# Fitting a nanobody to an aminoglycoside acetyltransferase

How do you grip a surface that mixes aromatic rings, small polar groups and charges of both signs? Covering greasy side chains pays, but burying a charge without a partner is costly. That is the problem posed by this patch of helices, strands and loops on aminoglycoside N(6')-acetyltransferase type 1.

Target sequence: MRPARDHELGQVASLRWHWVHDQPYGGANLPNHDDYVTAAAAWARTHGDSHVAFVARSSGSAIGMAWLALLERVPAPDRMQRLNGDLQSCYVLREFRGRGVGSRLVAAVLQEARRRGCEHVTVHASPLSVPMYERAGFEHNPELLWSVTDGP

Starting nanobody: QVQLQESGGGLVQAGGSLRVSCAASGRKLYLFASAWFRQAPGKEREFLAAMGIAGDKFYGDSVRGRFTISRDYAKNSVDLQLDGLRPEDTAVYYCAASRSVDEPYRPERYAYWGQGTQVTVSS

Residues are numbered sequentially along each chain, not by an antibody scheme. All structures and binding outcomes here are computed predictions, not measurements. Each design modifies the best one so far, called the working design.

## Design 1

Q: Would a variant with Leu31Asp and Glu103Asp outcompete the starting nanobody for the target?

A: Yes, it is predicted to. Binder position 31, in CDR1, makes no steady contact either way, and position 103, in CDR3, still only grazes target Ser59. Elsewhere, binder Asp102 gains a salt bridge to the target's Arg99, while some contact with target His18 and His33 is lost. The contacts do not clearly explain the gain, but both changes are kept.

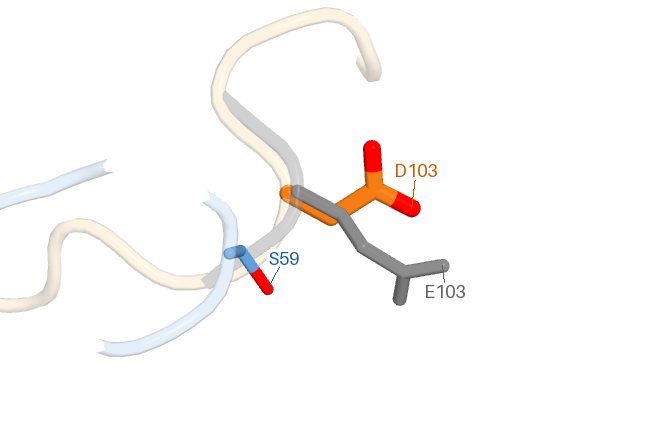
Glu103Asp near target Ser59, with the old side chain in gray, the new one in orange and the target in blue. Each close-up shows one of several predicted models, with close polar atoms joined by dashes; the description keeps to bonds found in a majority of the models.

## Design 2

Q: Are Asp56Tyr and Arg99His likely to make the binder stickier?

A: No, it is predicted to be far less sticky. In the working design, CDR2's Asp56 forms a salt bridge with target Arg57, and CDR3's Arg99 forms another with target Glu95. The variant gives up both charges and cannot be placed reliably on the target. Either change could be responsible, and both are dropped.

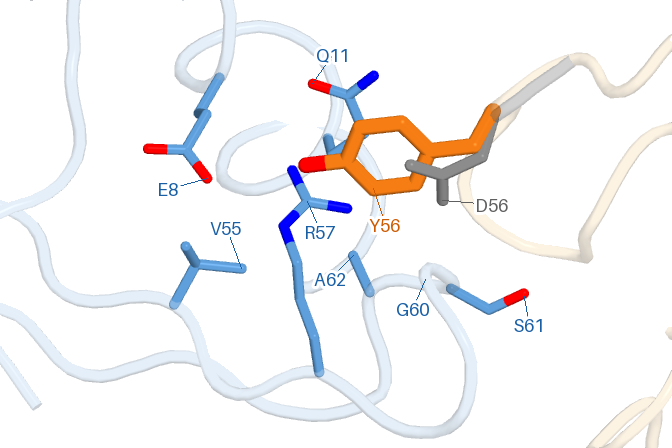
Asp56Tyr, laid onto the earlier design's pose, near target Gln11, Arg57, Ser61 and Ala62.

## Design 3

Q: With Tyr30Ile and Asp102Ala, is the binder stronger or weaker than the working design?

A: Stronger, as modelled. In CDR1, Tyr30 lies against target Trp17 and His21, whereas Ile30 meets Trp17 and His33, keeping a backbone hydrogen bond to target His18. In CDR3, Ala102 gives up the aspartate's contacts with target Ser58, Phe96 and Arg99. A compact, branched side chain may fit better between the target's rings, though this design cannot separate the changes. Both carry forward.

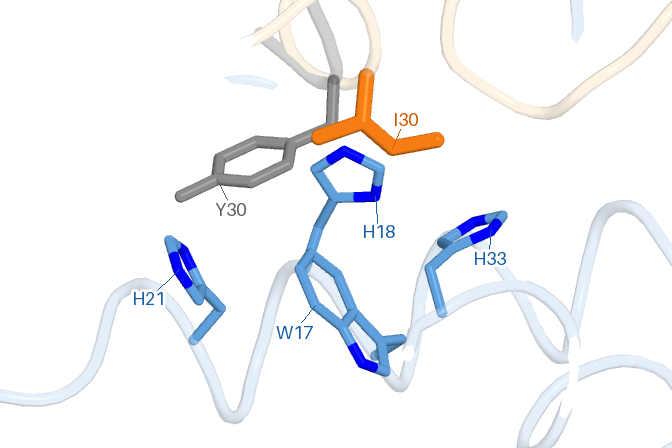
Tyr30Ile beside target Trp17, His18, His21 and His33.

## Design 4

Q: What is the expected effect of Ile53Gln on binding?

A: It is expected to diminish binding sharply. CDR2's Ile53 rests against target His18 and Leu93, but glutamine keeps only Leu93. A polar amide is probably a poor substitute for hydrocarbon between a ring and a leucine. Ile53 stays.

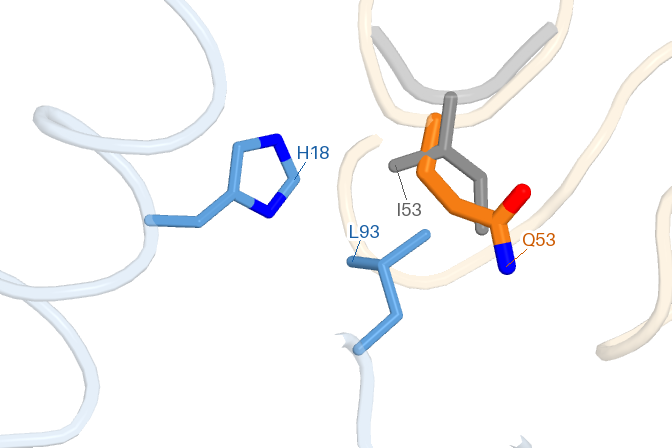
Ile53Gln with target His18 and Leu93.

## Design 5

Q: What is the predicted effect of Ser100Arg?

A: Negative, and strongly so. CDR3's Ser100 has no steady contact, while arginine reaches target Glu95. However, binder Asp56 loses touch with target Ser61, and framework Tyr73 with target Trp17. A bulky cation next to the binder's own Arg99 may disturb the wider fit. The change is discarded.

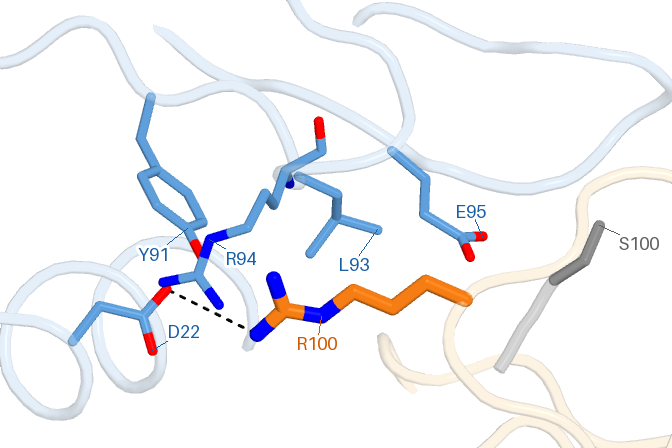
Ser100Arg near target Asp22, Tyr91, Leu93, Arg94 and Glu95.

## Design 6

Q: Is Ile30Tyr an improvement over the working design?

A: No, it is a large predicted step backward. Binder Ile30 nestles against target Trp17 and His33, and with tyrosine no convincing binding mode emerges. Tyrosine is tolerated in earlier designs that carry Asp102, so the binder seems to depend on isoleucine once that aspartate is gone. Ile30 remains.

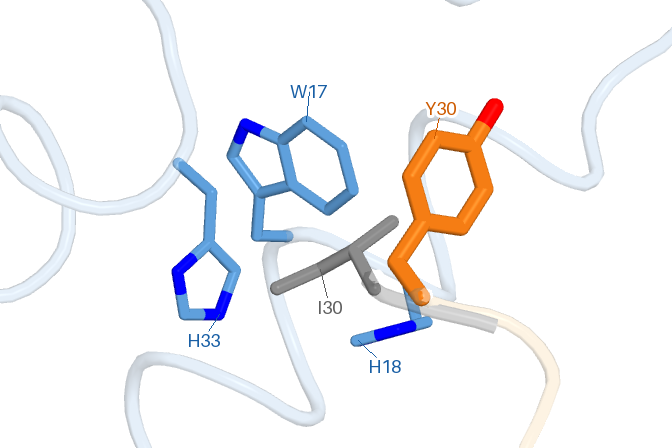
Ile30Tyr beside target Trp17, His18 and His33.

## Design 7

Q: Would the Asp56Gln variant outcompete the working design?

A: No, it is predicted to lose badly. Binder Asp56 touches target Gln11 and Ser61, pairs with Arg57 and hydrogen-bonds to the backbone of Ala62. With the longer, neutral glutamine, the binder's placement becomes uncertain. This spot appears to need aspartate's charge, its short reach or both, so Asp56 stays.

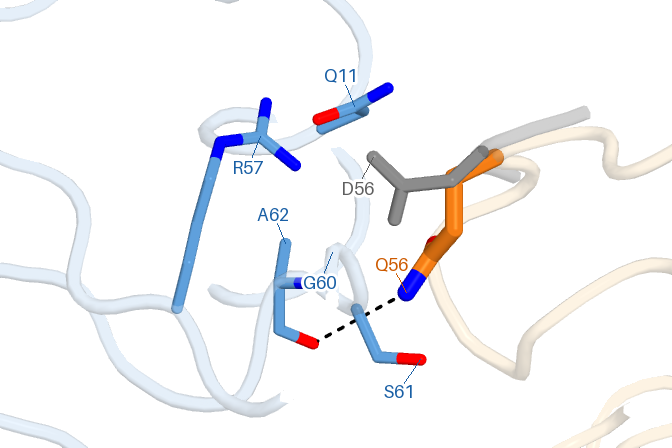
Asp56Gln among target Gln11, Arg57, Ser61 and Ala62.

## Design 8

Q: Are Ile30Tyr, Ser34Thr and Ala102Asp likely to make the binder stickier?

A: No, it is modelled as less sticky. Binder Tyr30 leans on target Trp17 and His18 but misses His33, and CDR1 position 34 has no steady contact before or after. Binder Asp102 recovers target Ser58, Phe96 and Arg99, which may explain why the setback is milder than with Ile30Tyr alone. None of these changes is kept.

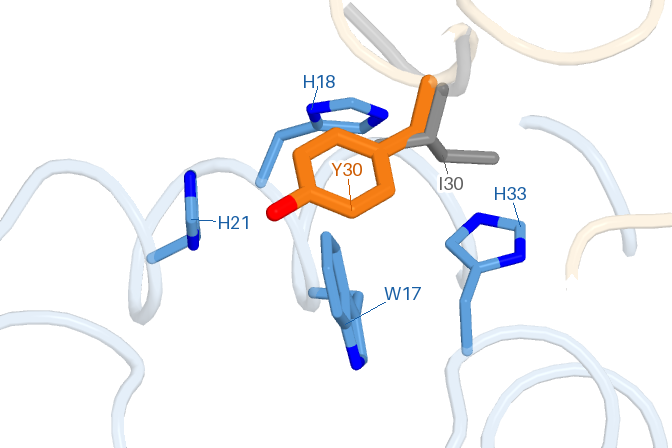
Ile30Tyr with target Trp17, His18, His21 and His33.

## Design 9

Q: Do Ala54Ile, Gly55Ser and Phe58Tyr give a stronger binder or a weaker one?

A: A much weaker one, by prediction. In CDR2, Ala54 sits against target Gln11 and Leu15, Gly55 skims target Gln11, and Phe58 covers target Gly60 and Ser61. The variant has no dependable placement. Every change adds bulk, so crowding is plausible, though no single culprit can be named. All are dropped.

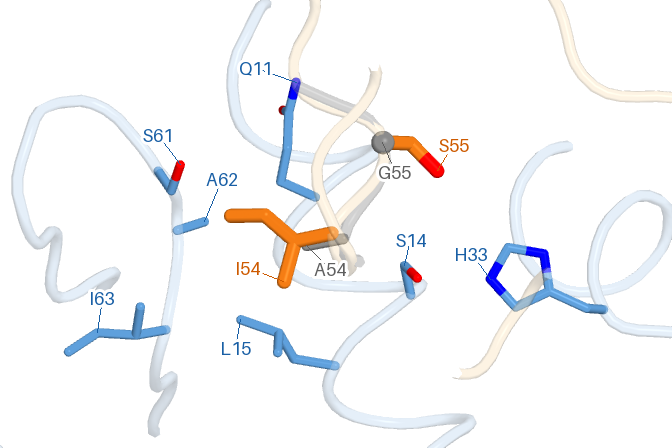
Ala54Ile and Gly55Ser, laid onto the earlier design's pose, near target Gln11, Ser14, Leu15 and Ala62.

## Design 10

Q: In short, how should Arg109Lys affect binding?

A: It is expected to enhance binding. This CDR3 change keeps the positive charge on a smaller group. Neither side chain touches the target steadily, so the contacts offer no explanation. Lys109 joins the working design.

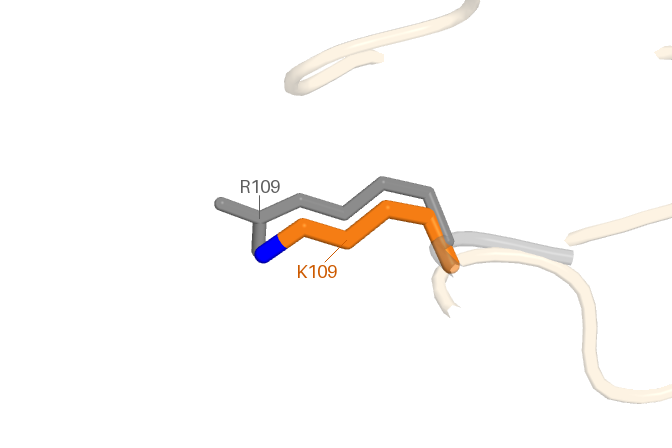
Arg109Lys, with no target residue close enough to draw.

## Design 11

Q: What does Phe58Asn do to binding?

A: The predicted effect is negative, by a wide margin. The binder's Phe58 ring lies over target Gly60 and Ser61, while asparagine holds neither. Binder Asp56 also loses its links to target Arg57, Ser61 and Ala62. The ring may therefore both cover this turn and steady the nearby salt bridge. Phe58 is retained.

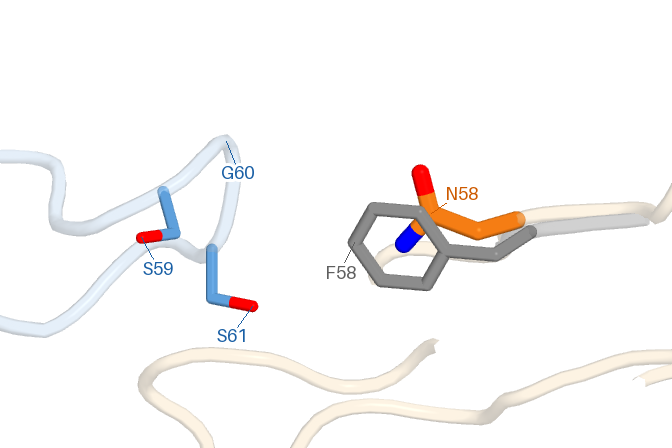
Phe58Asn beside target Ser59, Gly60 and Ser61.

## Design 12

Q: Does Gly52Met improve on the working design?

A: Yes, it is a computed improvement. CDR2's Gly52 has no steady contact, whereas methionine reaches target Ser61, which binder Val101 stops touching. The flexible, nonpolar side chain may fill space that glycine leaves empty. Met52 carries forward.

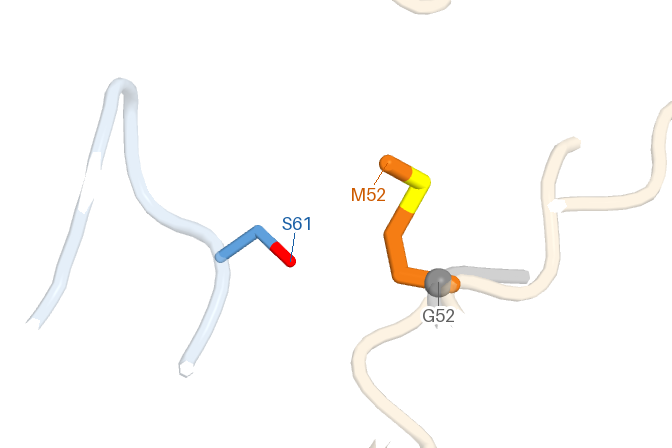
Gly52Met next to target Ser61.

## Design 13

Q: Would a variant with Ile53Leu, Gly55Pro and Asp56Asn outcompete the working design?

A: No, it is predicted to fall far behind, with no trustworthy docked arrangement. Leucine reshapes the side chain facing target His18 and Leu93, proline restricts the backbone beside target Gln11, and asparagine removes the charge paired with target Arg57. The last echoes Asp56Gln, but any of them could contribute. None is adopted.

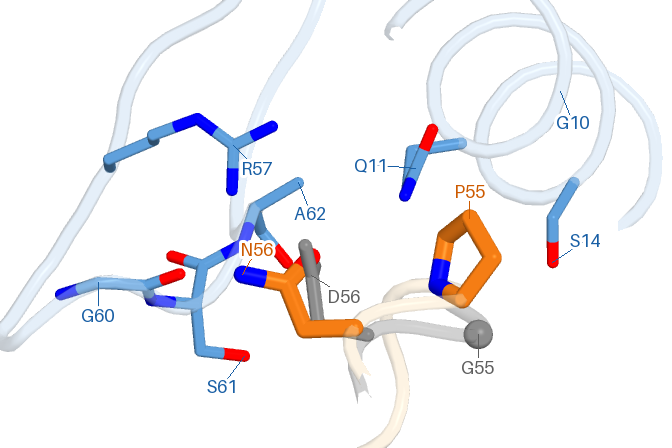
Asp56Asn and Gly55Pro, laid onto the earlier design's pose, near target Gln11, Arg57, Ser61 and Ala62.

## Design 14

Q: Are Arg99Glu, Ser100Lys and Ala111Asp likely to make the binder stickier?

A: Yes, it is predicted to be stickier. In the working design, CDR3's Arg99 and Ser100 now both touch target Glu95. Lys100 keeps that contact and brings a complementary charge, while Glu99 puts a like charge nearby. Binder position 111 has no steady contact either way, and binder Ala102 gains target Ser58 and Phe96.

Unlike Ser100Arg, this combination avoids adjacent positive charges, which may help the loop settle. No change can be credited alone, and all are kept.

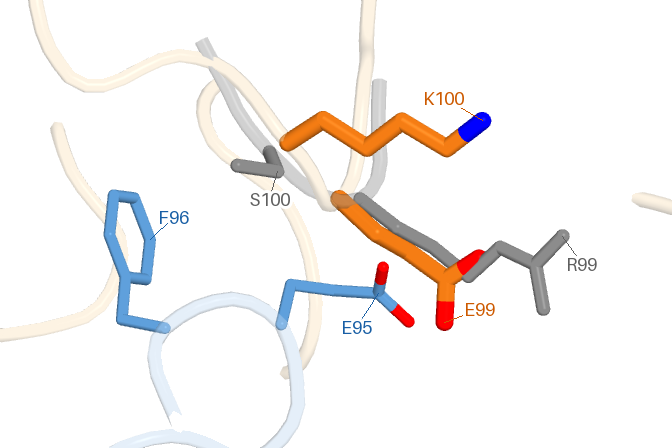
Arg99Glu and Ser100Lys beside target Glu95 and Phe96.

## Design 15

Q: Which better describes the Ile30His variant, a stronger binder or a weaker one?

A: A weaker one, as modelled. Binder Ile30 touches target Trp17 and His33. Histidine keeps His33 and adds a hydrogen bond to target Asp34 and a backbone one to His18, but loses Trp17. The polar bonds apparently do not repay the lost nonpolar contact, so Ile30 stays.

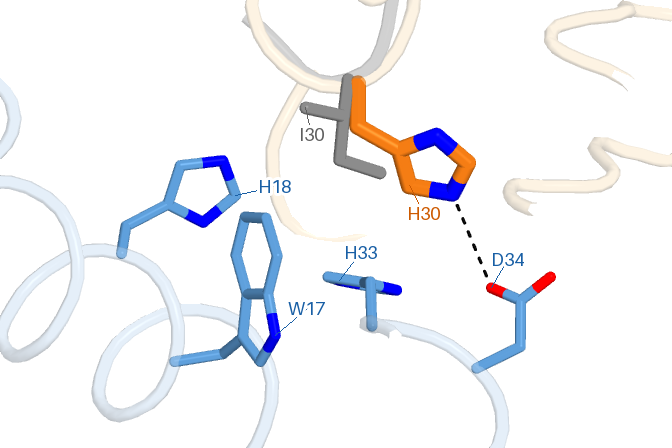
Ile30His among target Trp17, His18, His33 and Asp34.

## What this target wants

Design 14 is the best overall and is predicted to bind far better than the starting nanobody. It carries Tyr30Ile, Leu31Asp, Gly52Met, Arg99Glu, Ser100Lys, Asp102Ala, Glu103Asp, Arg109Lys and Ala111Asp, and its interface is modelled with confidence.

Final sequence: QVQLQESGGGLVQAGGSLRVSCAASGRKLIDFASAWFRQAPGKEREFLAAMMIAGDKFYGDSVRGRFTISRDYAKNSVDLQLDGLRPEDTAVYYCAASEKVADPYRPEKYDYWGQGTQVTVSS

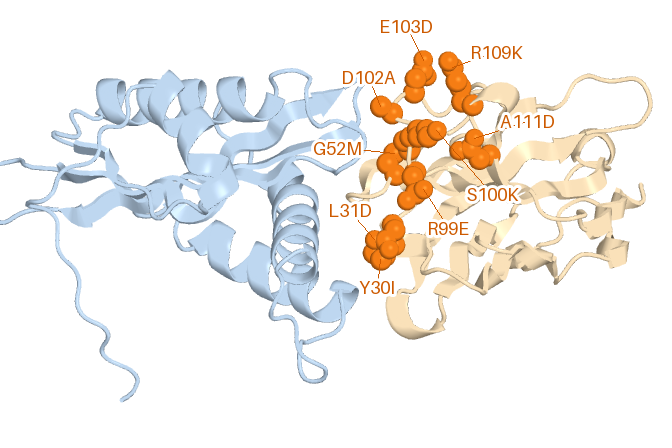
The final complex, with the target in pale blue, the binder in pale orange and side chains that differ from the start as orange spheres.

The predictions favor a binder anchored through CDR2, with Asp56 pairing with target Arg57 and bonding to the Ala62 backbone. Around it they favor nonpolar side chains: Met52 against target Ser61, Ile53 against target His18 and Leu93, a small Ala54 against target Gln11 and Leu15, and the Phe58 ring over target Gly60.

At target Trp17 and His33, they prefer isoleucine at binder position 30 to tyrosine or histidine, alongside framework Tyr73, which is never varied. CDR3 looks more adaptable, with Lys100 meeting target Glu95 and Ala102 meeting target Ser58 and Phe96, although both residues arrive with other changes.

Above all, the predictions argue against neutralizing binder Asp56, putting polar amides at 53 or 58, enlarging 54, 55 and 58 together, or placing arginines side by side at 99 and 100.